Target, the bacterial flagellar basal-body rod protein FlgF: MDSIYSLMSALKGQQRQMDAVANNLANTETPGYKKDSVLFREMFSEYAEQDRESDQESFAHEEFMSPLGRGHTSYVMPDHVSPRMTTGRITPTNSPFDLALQTDGFFTVESDRGLAYSRNGRFLRDAAGYLVTGNGERVMGYNGPIQAKGKHFSVGTDGTVLVDNQKVDVLKIVRFEQPDRLTKMGNNLFVPSSDAQAPILQKEPLIQQGVFEGSNVDPVQELTEMINLNRHYDAAQRALRGNDELTEQAITIARI

Starting nanobody, numbered sequentially rather than by an antibody scheme: QVQLQESGGGLVQAGGSLRLSCTTSGFTSSNYIMSWFRQAPGEEREFVGEINVSVDLTRYADSVKGRFTISRDNAKNTFYLQMNSLKTEDTAVYYCARNDRGYDSTAAEYYDPWGQGTQVTVSS

All structures and outcomes here were computed, and none was confirmed by experiment.

## Candidate 1

The nanobody received N to W at position 31 in CDR1 and V to Q at position 55 in CDR2. The pair was predicted to destabilize the complex greatly. Originally, N31 had rested against target K203 and hydrogen-bonded to it through the backbone, while V55 lay against target Y142 and V170. The candidate could not be placed reliably, so neither mutation could be singled out. The starting design remained the parent.

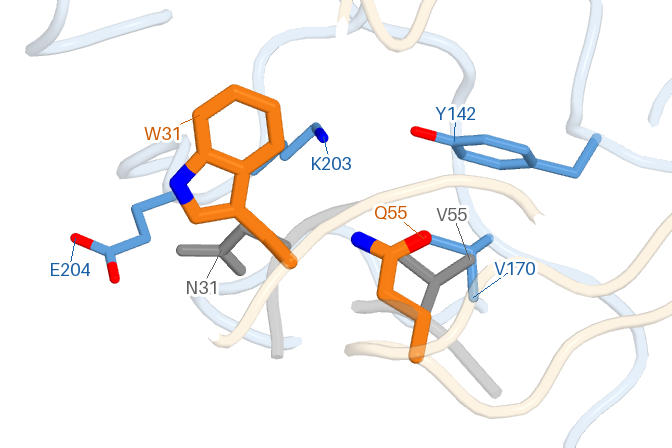
N to W at 31 and V to Q at 55, overlaid on the parent's pose near target Y142, V170 and K203, with old side chains gray, new ones orange and target residues blue. The close-ups each come from a single predicted structure, whose polar contacts are dashed; the description keeps to bonds found in a majority of the models.

## Candidate 2

L to I at position 57 in CDR2, with Y to R at position 103 in CDR3, was predicted to stabilize the complex. Like the leucine, I57 touched target Y142 and V170. R103 kept the tyrosine's contacts with target Q197, A198 and I200, adding a salt bridge to E177 and a hydrogen bond to the A198 backbone. Charge pairing plausibly helped, though neither mutation was tested alone. Both were carried forward.

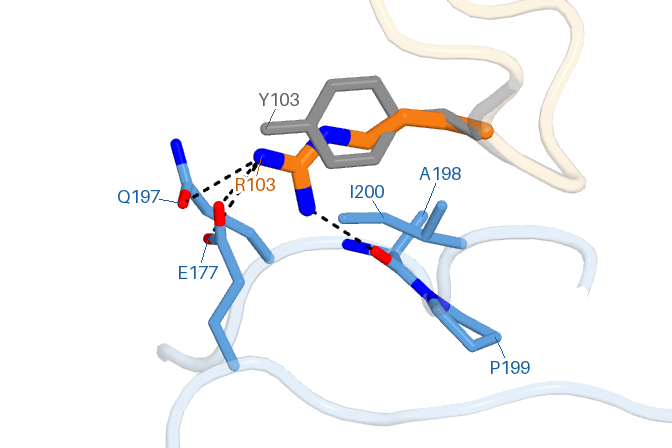
Y to R at 103, beside target E177, Q197, A198 and I200.

## Candidate 3

A single CDR1 mutation, N to D at position 31, was predicted to stabilize the complex. Neither the parent's N31 nor the new D31 touched the target consistently, so direct contacts did not explain the gain. Nearby, however, the binder's S29 backbone gained a hydrogen bond to target K203, and binder Y32 engaged K203 and the L201 backbone. Aspartate may have shifted how the loop sat. This candidate became the parent.

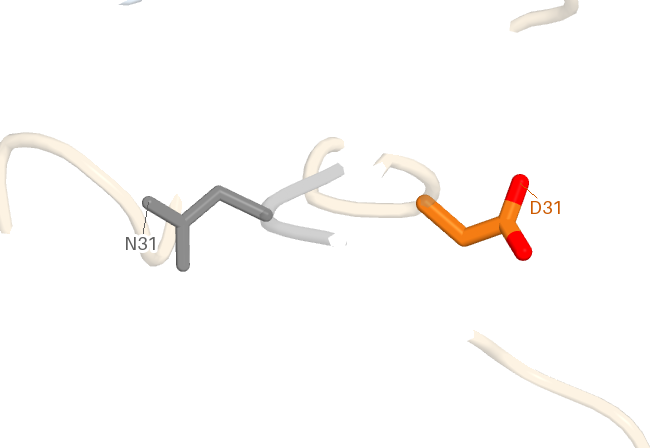
N to D at 31, with the old binder overlaid on the new pose and no target residue near enough to draw.

## Candidate 4

V to L at position 55 was paired with S to E at position 105 in CDR3, and the prediction was a much less stable complex. V55 had nestled against target Y142 and V170, with its backbone bonded to K167, whereas S105 had only grazed target A198. No dependable pose emerged to show whether the larger side chain or the added charge was responsible.

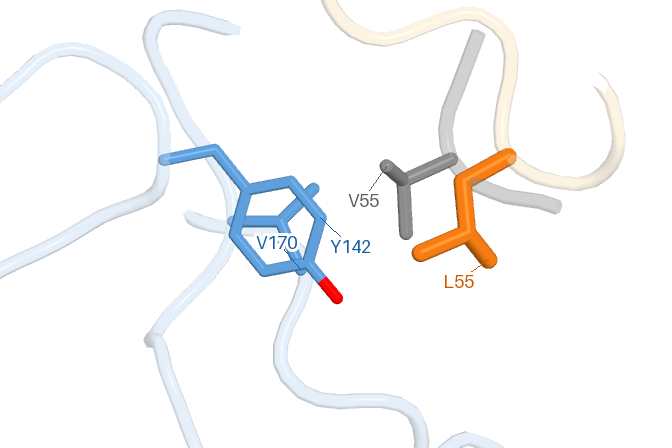
V to L at 55, beside target Y142 and V170.

## Candidate 5

Two CDR3 mutations, G to Q at position 102 and D to R at position 104, were predicted to destabilize the complex severely. In the parent, these positions made main-chain hydrogen bonds with target L201 and P199, respectively, and D104 formed a salt bridge with target K172. Arginine would put a positive charge beside that lysine. Repulsion was a reasonable guess, but the candidate's placement was uncertain and glutamine may also have contributed.

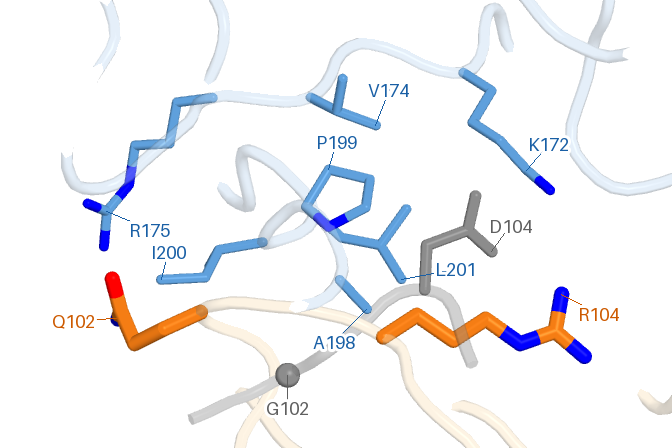
G to Q at 102 and D to R at 104, overlaid on the parent's pose near target K172, P199 and L201.

## Candidate 6

V to R at position 55 left the predicted stability essentially unchanged. Arginine gave up valine's contacts with target Y142, V170 and K167, reaching instead to P205 and the D158 backbone. Meanwhile, binder N52 settled against target Y142, and the backbones of binder D56 and T58 bonded to target K167 and N143. Gains and losses apparently balanced, and the parent was kept.

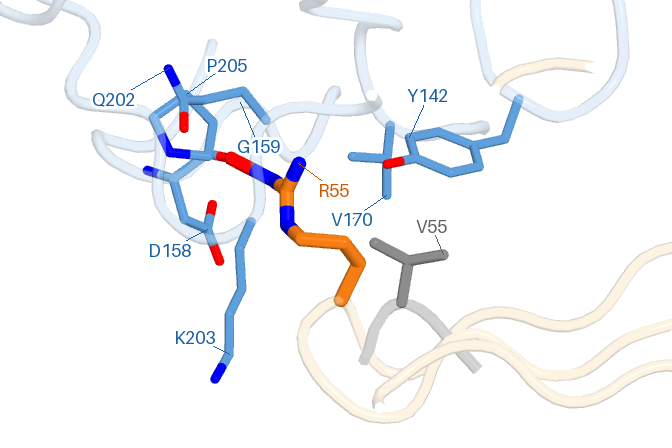
V to R at 55, among target Y142, D158, V170 and P205.

## Candidate 7

This candidate combined R to E at position 103 with Y to I at position 110, both in CDR3. A large destabilization was predicted, and the binding arrangement was unresolved. R103 had paired with target E177, which glutamate would be expected to repel. Y110 had leaned on target Q197 and A198 and hydrogen-bonded to the A198 backbone, something an isoleucine side chain cannot do. Either change could have mattered.

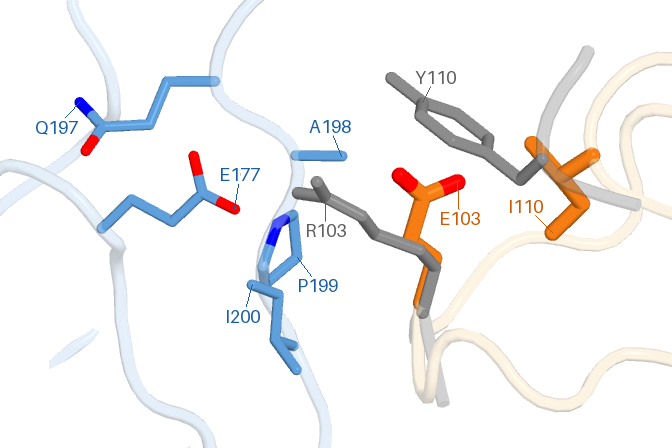
R to E at 103 and Y to I at 110, near target E177, Q197 and A198.

## Candidate 8

Together, N to F at position 52 and V to R at position 55 were predicted to stabilize the complex. Where N52 in CDR2 had only brushed target Y142 and L201, F52 packed against both and against K203. R55 hydrogen-bonded to the target's D158 and L171 backbones, lay along V170 and P205, and retained the main-chain bond to K167. Binder I33, E50 and S54 also gained contacts.

Since R55 alone had been neutral on the same parent, phenylalanine appeared to make the difference, perhaps by filling a nonpolar gap, though it may have needed the arginine alongside. Both mutations passed into the new parent.

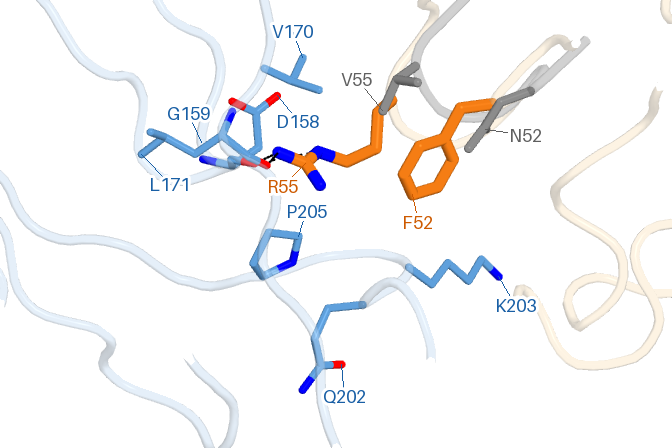
N to F at 52 and V to R at 55, with target D158, V170, L171, K203 and P205.

## Candidate 9

F to Y at position 52 came with R to W at position 103. The complex was predicted to be far less stable, with no trustworthy pose. Tyrosine would bring a hydroxyl to where F52 had met target Y142, L201 and K203, while tryptophan would add bulk and remove the salt bridge to target E177. Their effects could not be separated.

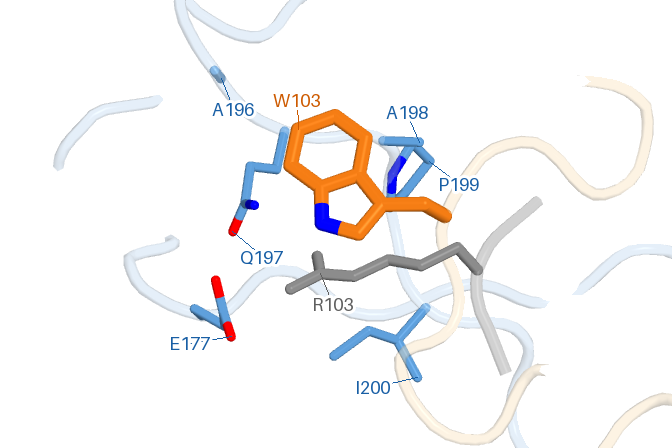
R to W at 103, overlaid on the parent's pose near target E177, Q197, A198 and I200.

## Candidate 10

On its own, Y to F at position 110 was predicted to destabilize the complex. The ring still touched target A198 but lost the hydrogen bond to its backbone and the contact with Q197. Hydrogen bonds from binder S29, Y32 and E50 also disappeared. Only a hydroxyl had been removed, suggesting that this group helped position the wider interface.

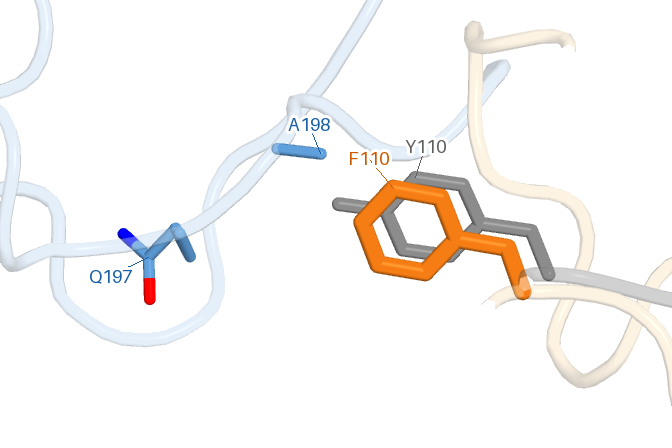
Y to F at 110, beside target Q197 and A198.

## Candidate 11

With I to V at position 57 and Y to T at position 110, the complex was predicted to lose stability. V57 still met target Y142 and V170 but no longer reached D169. T110 made no lasting target contact, presumably being too short to span the distance to Q197 and A198. Binder Y32 also lost its bond to target L201. The result fitted a need for tyrosine at 110, although valine may have shared the cost.

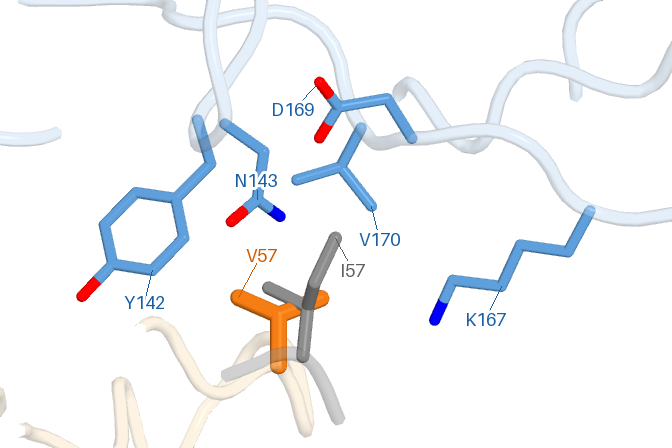
I to V at 57, near target Y142, D169 and V170.

## Candidate 12

The CDR2 mutations F to D at position 52 and I to K at position 57 were predicted to destabilize the complex strongly. Both original side chains had covered target Y142, with F52 extending to L201 and K203, and I57 to D169 and V170. Burying charges against this partly nonpolar surface would probably be costly, but the candidate's pose was too uncertain to confirm that.

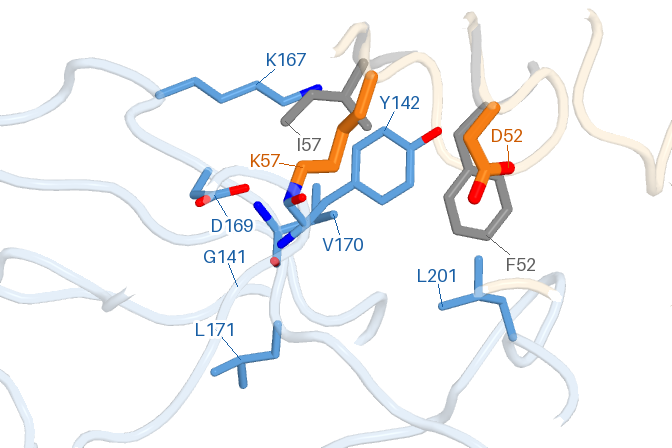
F to D at 52 and I to K at 57, overlaid on the parent's pose near target Y142, D169, V170 and L201.

## Candidate 13

R to Y at position 103 was combined with Y to K at position 110. Predicted stability fell sharply, and no reliable arrangement was found. Both parent residues had held target Q197 and A198, and R103 had also paired with E177. Tyrosine at 103 had been compatible with the starting interface, which cast suspicion on the lysine or the combination.

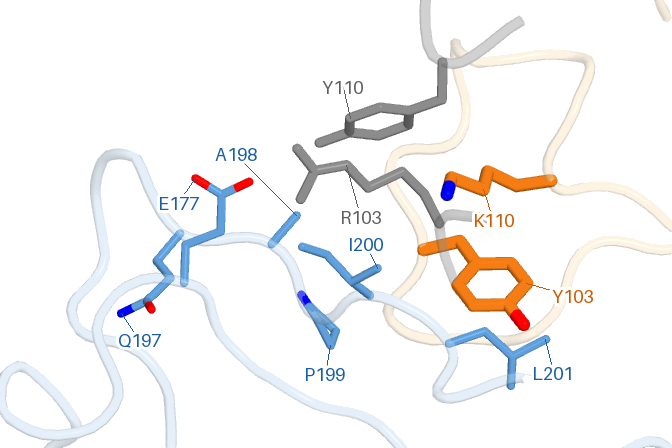
R to Y at 103 and Y to K at 110, near target E177, Q197, A198 and I200.

## Candidate 14

In CDR3, R to D at position 101 and R to T at position 103 were predicted to destabilize the complex greatly. Each arginine had formed a salt bridge with target E177, whereas the replacements merely skimmed the surface around I200. Binder S29 and Y32 lost their contacts too. Removing the positive charge facing E177 was a likely cause, with each mutation's share unknown.

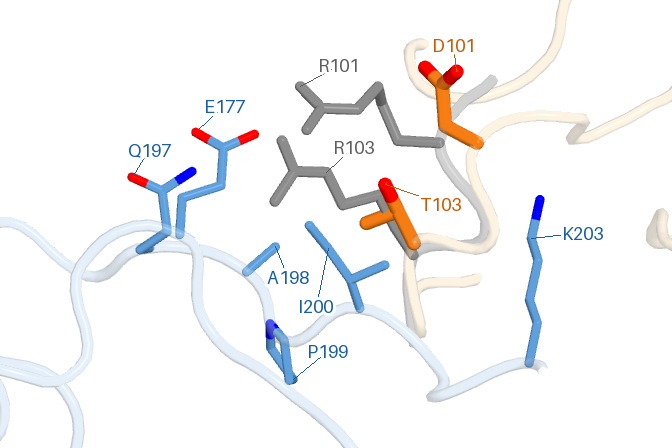
R to D at 101 and R to T at 103, with target E177, A198, I200 and K203.

## Candidate 15

I to F at position 51 and I to L at position 57, both in CDR2, made no appreciable difference to predicted stability. I51 had hardly reached target Y142, and F51 found no steady partner. L57 kept target Y142 and V170 but lost D169. Binder D31 gained a salt bridge to target K203 as binder S29 and Y32 let go, possibly an even exchange. The parent stayed.

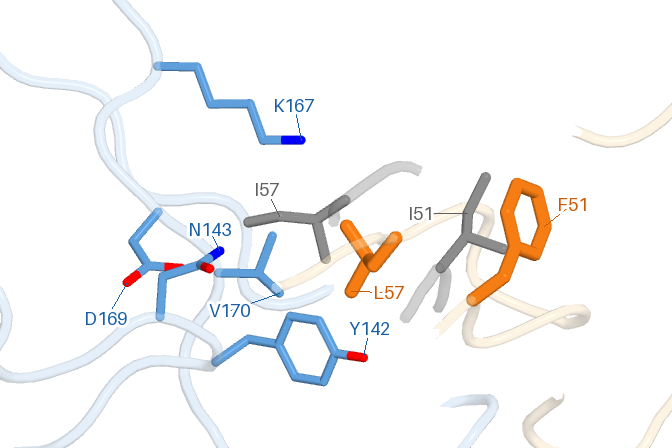
I to F at 51 and I to L at 57, near target Y142, D169 and V170.

## Candidate 16

S to D at position 30 in CDR1, with F to V at position 52, was predicted neither to stabilize nor to destabilize the complex. D30 turned a glancing contact with target K203 into a salt bridge. V52 kept target Y142 and L201 but lost K203, and the contacts of binder S29 and Y32 disappeared. A smaller nonpolar residue seemed adequate at 52, at least alongside D30. Neither mutation was kept.

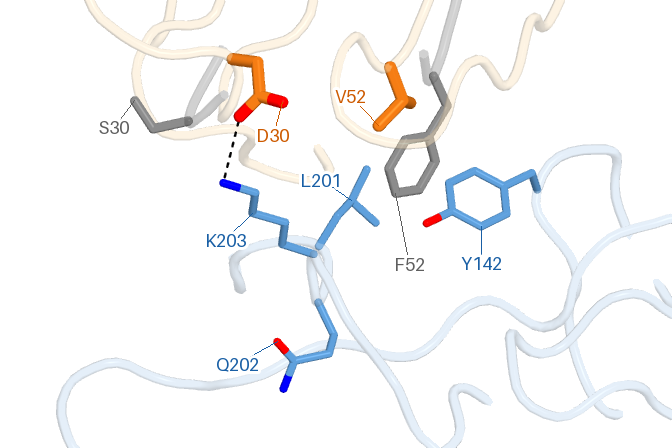
S to D at 30 and F to V at 52, near target Y142, L201 and K203.

## Candidate 17

After G to I at position 102, predicted stability was about the same. I102 preserved glycine's main-chain hydrogen bond with target L201 and added side-chain packing there. Binder D31 and R55 picked up target K203, while binder S29 and Y32 disengaged. The position apparently had room for a side chain without benefiting overall, and the parent was retained.

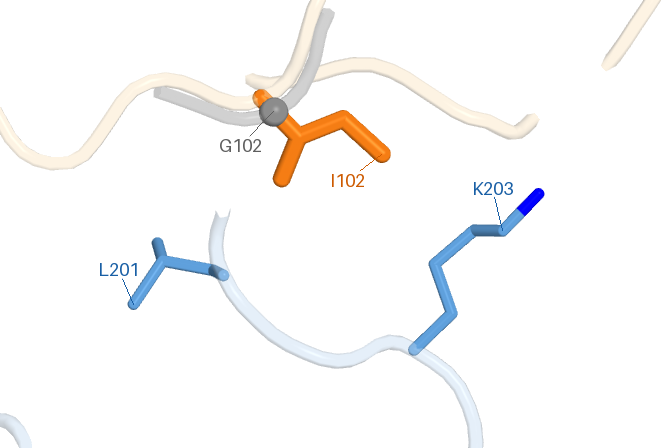
G to I at 102, beside target L201 and K203.

## What the predictions favored

The best design overall was candidate 8: QVQLQESGGGLVQAGGSLRLSCTTSGFTSSDYIMSWFRQAPGEEREFVGEIFVSRDITRYADSVKGRFTISRDNAKNTFYLQMNSLKTEDTAVYYCARNDRGRDSTAAEYYDPWGQGTQVTVSS

It carried D31, F52, R55, I57 and R103, and was predicted to form a far more stable complex than the starting nanobody, with a confidently modelled interface.

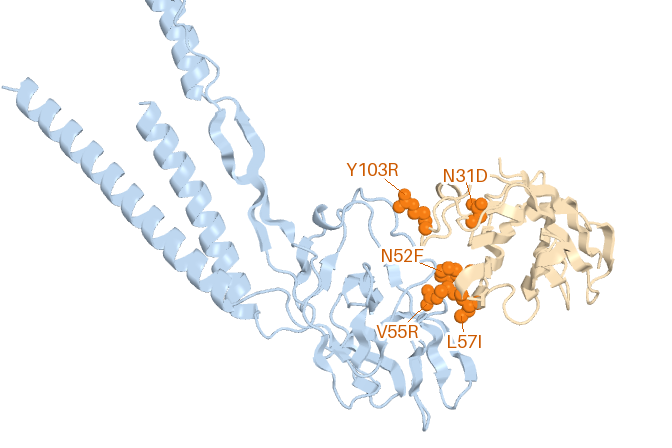
The whole final complex, with the target pale blue, the binder pale orange and the side chains that differ from the start as orange spheres.

In CDR3, the predictions favored arginines at 101 and 103 facing target E177, aspartate at 104 facing target K172, and main-chain hydrogen bonds from 102 and 104 to target L201 and P199. These charge preferences were inferred from paired mutations. The clearest individual preference was for tyrosine at 110, whose hydroxyl appeared to anchor it to the target's A198 backbone.

In CDR2, they favored nonpolar side chains over target Y142, V170 and L201: phenylalanine at 52, or valine alongside D30, and isoleucine or leucine at 57. Arginine fitted at 55 but offered no gain alone. In CDR1, aspartate was preferred to asparagine at 31, apparently indirectly, while candidates with new salt bridges to target K203 showed no net benefit.

The changes to avoid, on these predictions, were removing or reversing the CDR3 charges, putting charges at both 52 and 57, and giving up the hydroxyl at 110.